Shaping a minibinder for a Caryophanon macro domain

A phenylalanine sat in a target loop, just after an asparagine and a methionine, offering a binder an aromatic ring to enclose. The target was a macro domain-containing protein from Caryophanon, and its partner was a helical minibinder of 91 residues. All structures and changes in binding described here came from computation rather than experiment.

Target sequence: MPYEFVNTPIEQMSVEAIVNPTNMFMQFSEGLSARLSECAGPAMQQDCTKLAPLHADEILITQGYNLPAKWVLHVLVPQWIEQGEEAISLCYARILQDAVTQRIHSLAMPLLCCEQVGFPKERSRQLATEVMDVFLRKHPTLHIYITDEQTPSA

Starting binder: PSEEDSLLMALKLFLYYKVNPVGFKSPEEFKKEMKEFLKEKEFFVNEKLLELAEKIAEEIVEEFGKLSYKLVDKIIDYMEENGLAKKYLNQ

Modelled complex:
Amino acid sequence: MPYEFVNTPIEQMSVEAIVNPTNMFMQFSEGLSARLSECAGPAMQQDCTKLAPLHADEILITQGYNLPAKWVLHVLVPQWIEQGEEAISLCYARILQDAVTQRIHSLAMPLLCCEQVGFPKERSRQLATEVMDVFLRKHPTLHIYITDEQTPSA
Amino acid sequence: PSEEDSLLMALKLFLYYKVNPVGFKSPEEFKKEMKEFLKEKEFFVNEKLLELAEKIAEEIVEEFGKLSYKLVDKIIDYMEENGLAKKYLNQ
Repeated sequence: MPYEFVNTPIEQMSVEAIVNPTNMFMQFSEGLSARLSECAGPAMQQDCTKLAPLHADEILITQGYNLPAKWVLHVLVPQWIEQGEEAISLCYARILQDAVTQRIHSLAMPLLCCEQVGFPKERSRQLATEVMDVFLRKHPTLHIYITDEQTPSA
Repeated sequence: PSEEDSLLMALKLFLYYKVNPVGFKSPEEFKKEMKEFLKEKEFFVNEKLLELAEKIAEEIVEEFGKLSYKLVDKIIDYMEENGLAKKYLNQ
């Protein structure tokens, strides 16, 4: 199965790349980003501050620092309220395309927009699944872990 | 960074916030984090410059209506290429 839903916290995933949803300044002070920053050490925040602001059409790739993952993909959280659910689907698709472009073979990411802005988890899961089902037919070597600490059936 | 660079960066950040305010609890939180970001990057940060940038951003929003990141980048590039930041600073 080319993708799995897992309960493992993303900062503990030993994969090639993990995804960090963030804001334009890449300030890692709350939630998932704070956990990643704490585990990675201070250099990740320092390097990202030099490269901010993060543009919506841009995925910034950094090394994993002290994280088990080799790379971190930093993405801007989609503005789904005004742009609709397609913005979330597009964000999932951009992440997967960038992973393939960077020759990443294992990727972990959270359900987008859920913790950050309260989008329903089940709906985000459906959007992710729809994008992954289409995308992975062309890229069968990519294995994806969707992290959701409240998802028991992965 | 020059005073012109600082005005353009502040303007860009205000406009980016208008495009996507996600990740900030309020406009006040955004402004606080923007000031910290600008200081960290060693831009000029004073209240008159920030008020001018915000005023210019509001005028741009009124003129163009809905913005995109691409349009914002084009506007900022145009202003930089034509020295328009200097004109606003000298008003």

At the start, the binder's Leu13, Phe24, Phe30, Glu33, Met34 and Phe37 surrounded that ring, the target's Phe25. Binder Tyr16 and Tyr69 lay against target His55. Each step made replacements in the best design so far, called the baseline, and was judged against it.

Step 1. The binder received phenylalanine in place of Tyr17, leucine in place of Val22 and methionine in place of Phe24. Tyr17 had grazed target Met24, while in a binder loop Val22 had met target Val77, Gln79 and Val117, and Phe24 had covered Asn23, Met24 and Phe25. Predicted affinity decreased. Phe17 still grazed the target, but Leu22 shifted to Ala56 and Leu76, and the new methionine missed target Met24. Losing the ring's broad surface may have outweighed new hydrogen bonds to target Gln79 and Gln83.

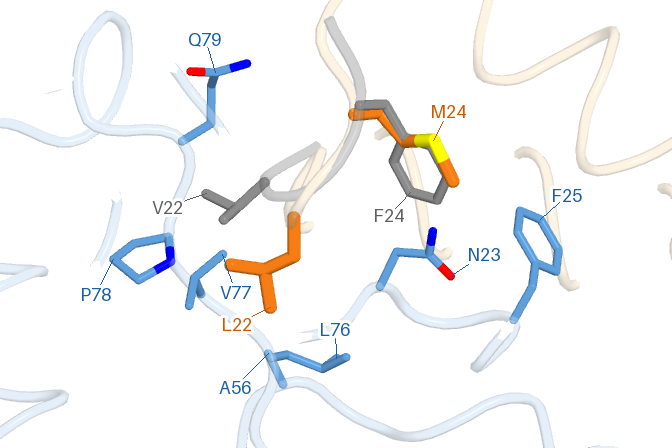
Leucine at 22 and methionine at 24 near target Asn23, Phe25, Ala56 and Leu76, with the old binder overlaid on the new pose (old side chains gray, new ones orange, target residues blue). Dashes in these pictures mark polar contacts in a single prediction; the text goes by what most predictions agree on, which may be fewer bonds.

Step 2. Tyrosine went in place of Phe30, a residue of the binder's second helix that rested against target Met24 and Phe25. This was predicted to be severely damaging, and the binder could no longer be placed reliably. Tyrosine adds only a hydroxyl, so this greasy spot probably lacked either room or a hydrogen-bonding partner for it.

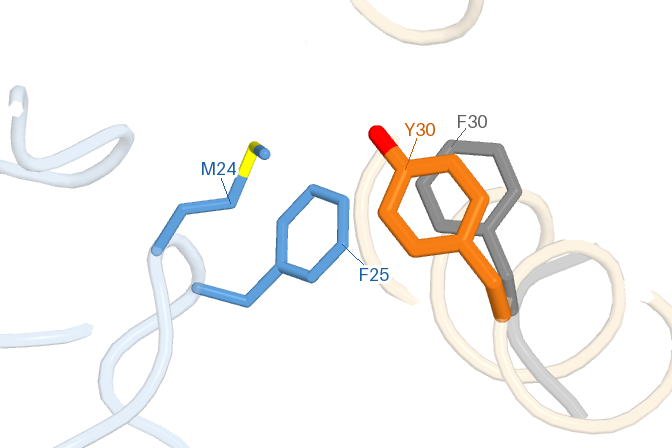
Tyrosine in place of Phe30, with target Met24 and Phe25.

Step 3. The second helix took tyrosine in place of Pro27 and glutamine in place of Glu33. Pro27 had made no lasting contact, and Glu33 had leaned on target Phe25. The modelled interaction got stronger, and the pair entered the baseline. Gln33 kept the ring contact and added a hydrogen bond to target Asn23, while Tyr27 stayed clear of the target. A neutral amide can donate hydrogen bonds and is easier to bury than a carboxylate, a plausible explanation, although neither replacement was tested alone.

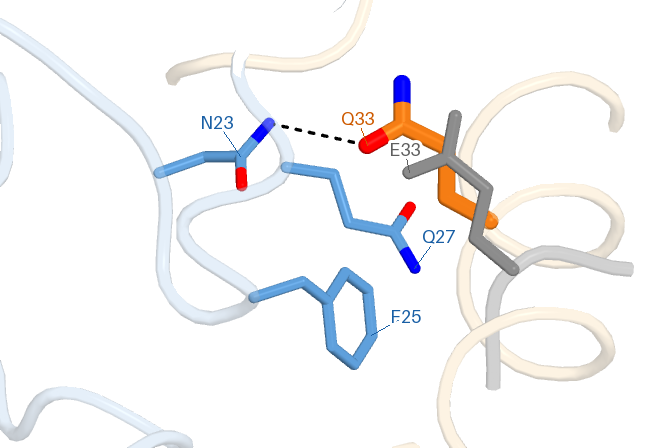
Glutamine in place of Glu33, with target Asn23, Phe25 and Gln27.

Step 4. Next came isoleucine in place of Val22, glutamate in place of Ser26 and asparagine in place of Glu36. Val22 had nestled among target Val77, Pro78, Gln79 and Val117, Ser26 had no regular partner, and Glu36 had brushed target Gln27. The combination was predicted to diminish binding. Ile22 lost Pro78, and neither Glu26 nor Asn36 engaged the target. Binder Lys41 also lost its hydrogen bond to the backbone of Thr49, and Tyr69 left His55. The larger side chain at 22 may have nudged the binder out of position.

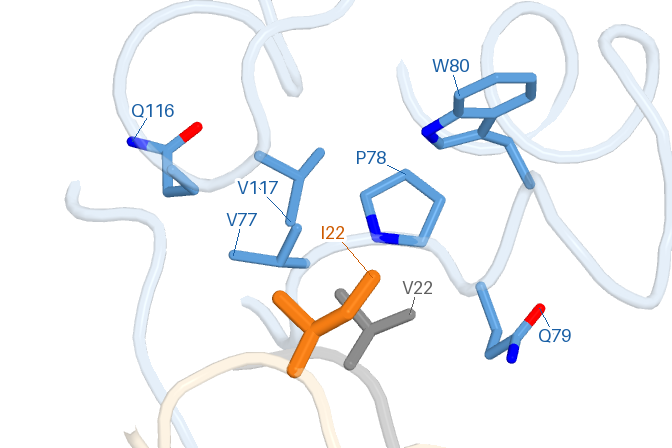
Isoleucine in place of Val22, with target Val77, Pro78, Gln79 and Val117.

Step 5. This variant carried leucine in place of Phe24, aspartate in place of Phe30 and proline in place of Glu36. Both binder rings had lain against target Met24 and Phe25, while Glu36 had just reached Gln27. Predicted affinity decreased sharply, and no dependable arrangement emerged. Any of the three could have been responsible, since they shrank a hydrophobic contact, put a charge into another and introduced a helix breaker.

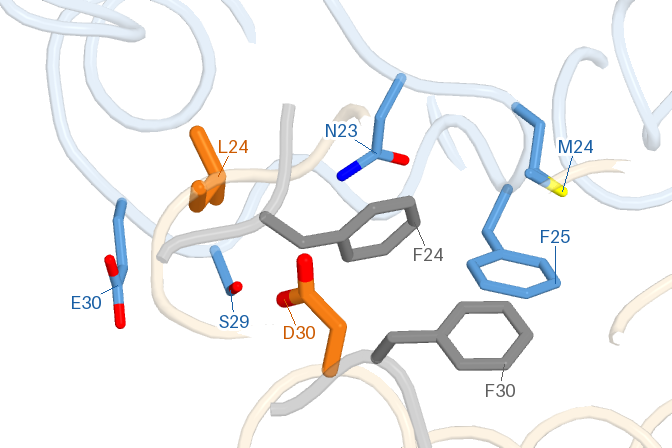
Leucine at 24 and aspartate at 30, overlaid on the earlier design's pose, with target Asn23, Met24 and Phe25.

Step 6. The replacements were leucine in place of Val19, tyrosine in place of Gly23 and tyrosine in place of Gln33. Val19 had no persistent contact, the backbone of Gly23 had hydrogen-bonded to target Asn23, and Gln33 had engaged Asn23 and Phe25. The modelled interaction got much weaker, leaving the binder's position uncertain. Glycine lets a loop approach closely, and a ring there, or at 33, may have crowded the target.

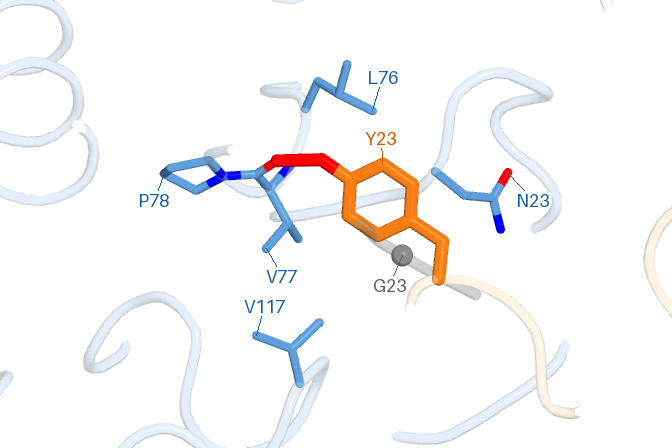
Tyrosine in place of Gly23, with target Asn23, Val77 and Val117.

Step 7. The binder was given arginine in place of Pro1, asparagine in place of Glu36 and isoleucine in place of Glu40. Pro1 had been uninvolved, while on the second helix Glu36 had skimmed target Gln27 and Glu40 had rested on Thr49. The set was predicted to be advantageous and became the baseline. Arg1 found no steady partner, Asn36 skimmed Gln27, and Ile40 lightly touched Gln27 and Thr49. Such faint contacts did not explain the gain, though shedding negative charge near an acidic target may have helped.

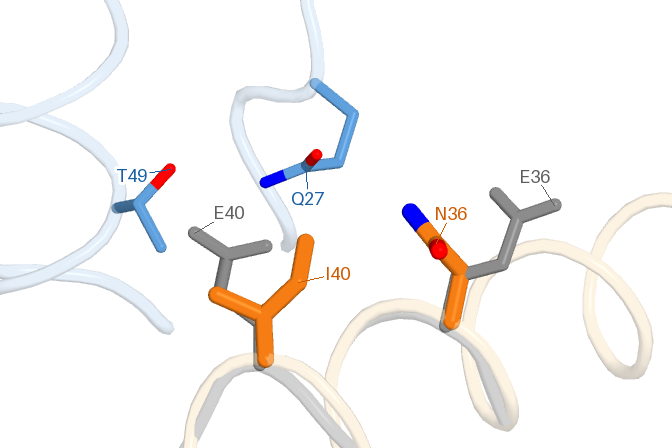
Isoleucine in place of Glu40 and asparagine in place of Glu36, with target Gln27 and Thr49.

Step 8. Tryptophan went in place of Phe30, and lysine in place of Tyr69. Phe30 had touched target Met24 and Phe25, while Tyr69, on the fourth helix, had lain over His55 and Ala56 and hydrogen-bonded to the latter's backbone. These were predicted to diminish binding greatly. Trp30 retained only Phe25 and Lys69 only His55, although binder Asn20 gained a hydrogen bond to the backbone of Val77. The bigger ring probably fitted poorly, and lysine lacked tyrosine's flat face, but their effects could not be separated.

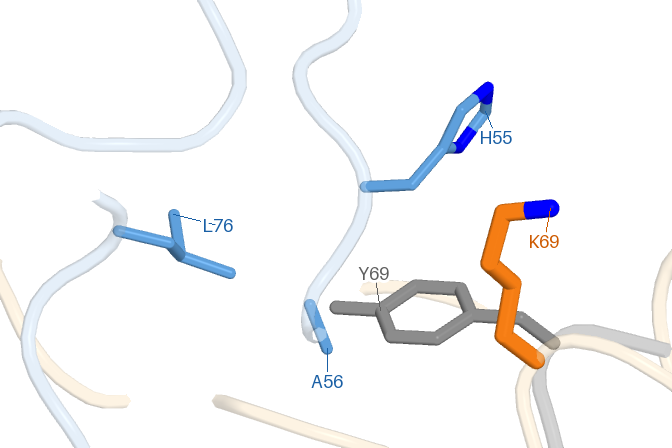
Lysine in place of Tyr69, with target His55, Ala56 and Leu76.

Step 9. The sole replacement was phenylalanine in place of Gln33, which had hydrogen-bonded to target Asn23 while flanking Phe25. Predicted affinity decreased steeply, and the model settled on no trustworthy complex. Phenylalanine cannot make that hydrogen bond, but neither had the original glutamate, so the ring's bulk was probably part of the problem.

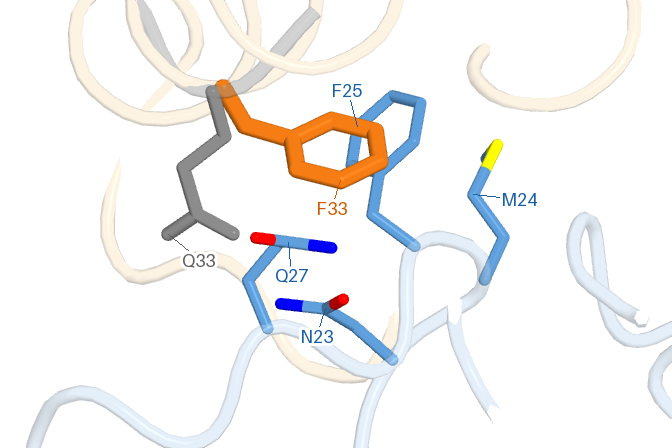
Phenylalanine in place of Gln33, overlaid on the earlier design's pose, with target Asn23, Met24, Phe25 and Gln27.

Step 10. This step combined valine in place of Tyr17, tryptophan in place of Gln33 and tyrosine in place of Lys41. Tyr17 had grazed target Met24, Gln33 had met Asn23 and Phe25, and Lys41 had hydrogen-bonded to the backbone of Thr49, Lys50 and Ala52. The trio was predicted to be highly damaging, with no reliable placement. Another ring at 33 was a likely cause. Tyrosine would also struggle to mimic lysine, whose charged tip suits the carbonyls exposed at a helix end.

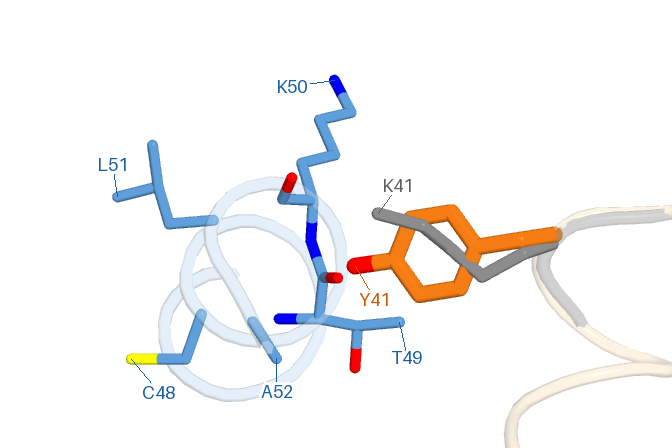
Tyrosine in place of Lys41, overlaid on the earlier design's pose, with target Thr49, Lys50 and Ala52.

Step 11. The binder took aspartate in place of Glu29 and asparagine in place of Ile40. Glu29 had sat near the similarly charged target Glu30, and Ile40 had lightly met Gln27 and Thr49. The modelled interaction got weaker. Asp29 drew away from the target, and Asn40 only grazed Thr49. Any relief from repulsion was perhaps outweighed by the lost nonpolar surface, or by both newcomers being poor helix formers.

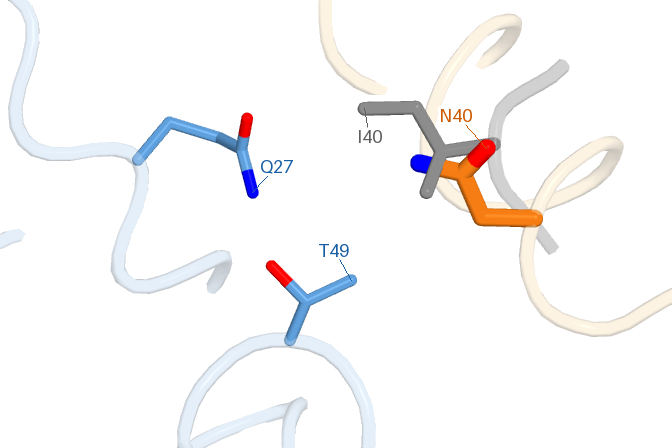
Asparagine in place of Ile40, with target Gln27 and Thr49.

Step 12. Tyrosine in place of Phe30 was tried on the updated baseline, where the binder's ring still adjoined target Met24 and Phe25. It was again predicted to diminish binding drastically, and the pose was unresolved. The intolerance therefore seemed local, unrelieved by the replacements adopted nearby.

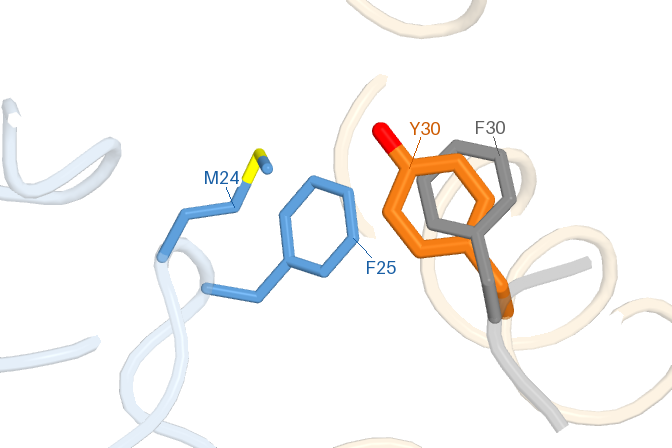
Tyrosine in place of Phe30, beside target Met24 and Phe25.

Step 13. Methionine went in place of Gly23, and lysine in place of Phe37. The binder's glycine had skirted target Asn23, Val77 and Val117, and Phe37 had pressed against Phe25 and Ala52. Predicted affinity decreased substantially, with no convincing docked arrangement. A side chain at 23 may have obstructed the loop's approach, and lysine would have brought charge into the hydrophobic cluster.

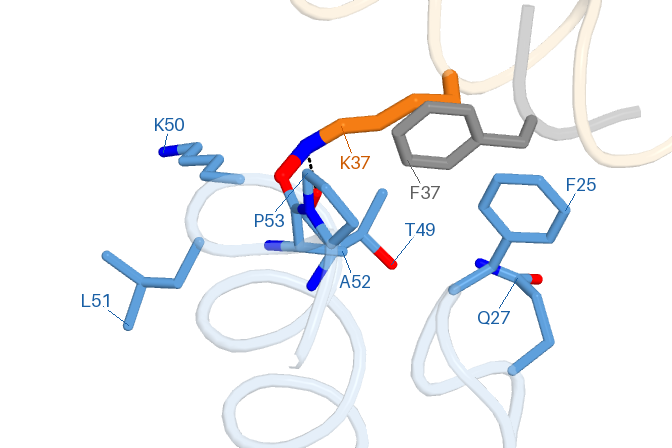
Lysine in place of Phe37, with target Phe25, Ala52 and Pro53.

Step 14. The first helix received tyrosine in place of Met9, which had made no consistent contact with the target. This was predicted to boost binding, and it joined the baseline. Tyr9 lightly touched target Ala52 and Pro53. Binder Phe37 and Ile40 settled against Gln27, and the backbone of Phe24 hydrogen-bonded to Gln79, though Lys41 lost its bond to Ala52. The ring may have extended the hydrophobic rim and subtly reseated the binder.

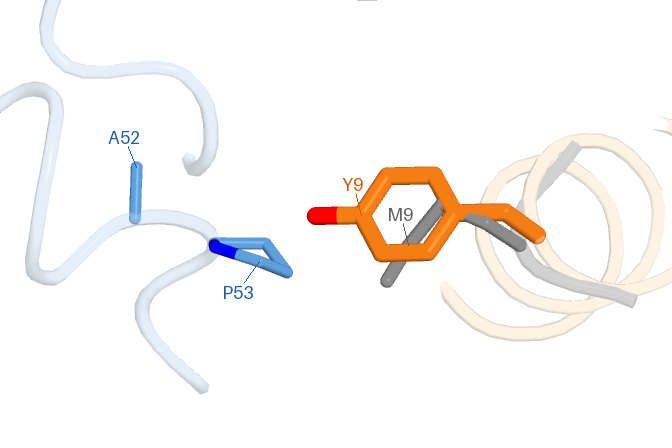
Tyrosine in place of Met9, with target Ala52 and Pro53.

Step 15. The binder received glutamine in place of Phe24 and methionine in place of Phe37. The former ring had covered target Asn23, Met24 and Phe25, and the latter Phe25, Gln27 and Ala52. The modelled interaction got far weaker. Gln24 kept only the backbone hydrogen bond to Gln79, and Met37 touched Phe25 and Thr49. Binder Tyr16 and Gln33 lost their hydrogen bonds to His55 and Asn23. Flexible side chains probably enclosed Phe25 less well than rings had.

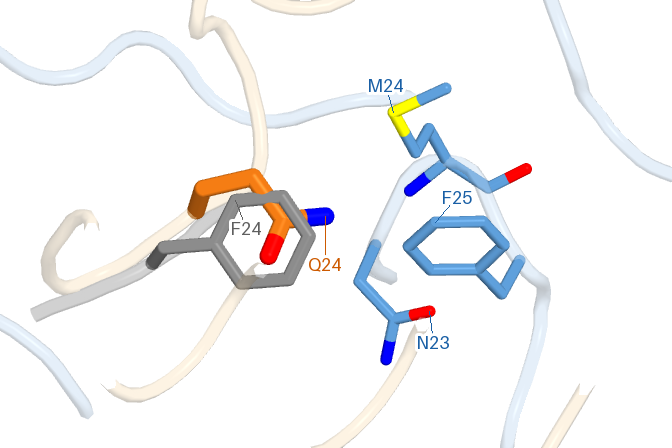
Glutamine in place of Phe24, with target Asn23, Met24 and Phe25.

The best design came from step 14 and carried Arg1, Tyr9, Tyr27, Gln33, Asn36 and Ile40. Its predicted binding was far stronger than the starting design's, and its interface was modelled with confidence.

Final binder: RSEEDSLLYALKLFLYYKVNPVGFKSYEEFKKQMKNFLKIKEFFVNEKLLELAEKIAEEIVEEFGKLSYKLVDKIIDYMEENGLAKKYLNQ

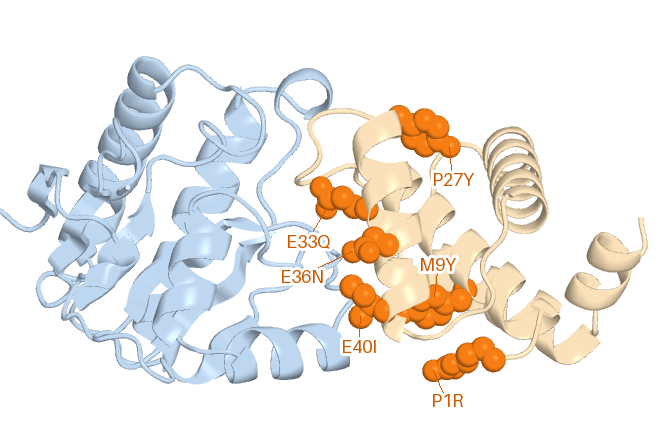
The final complex, with the target pale blue, the binder pale orange and side chains that differ from the start as orange spheres.

The predictions favored a snug hydrophobic enclosure for target Met24 and Phe25, built from binder Phe24, Phe30 and Phe37 with support from Leu13 and Met34. They also favored glutamine at binder position 33 to reach target Asn23, and a compact Val22 and Gly23 beside target Val77. Around the edge, the best model used binder Tyr16 and Tyr69 at His55, Lys41 at the backbone of Thr49, Ile40 at Gln27 and Tyr9 near Pro53.

The clearest things to avoid were tyrosine at binder position 30 and phenylalanine at 33, each predicted to be severely damaging alone. Enlarging residue 22 or 23, or giving up the ring at 24, 37 or 69, was also disfavored, though only ever tested alongside other replacements. The predictions favored preserving the close fit around target Phe25 and adding new bulk at the rim.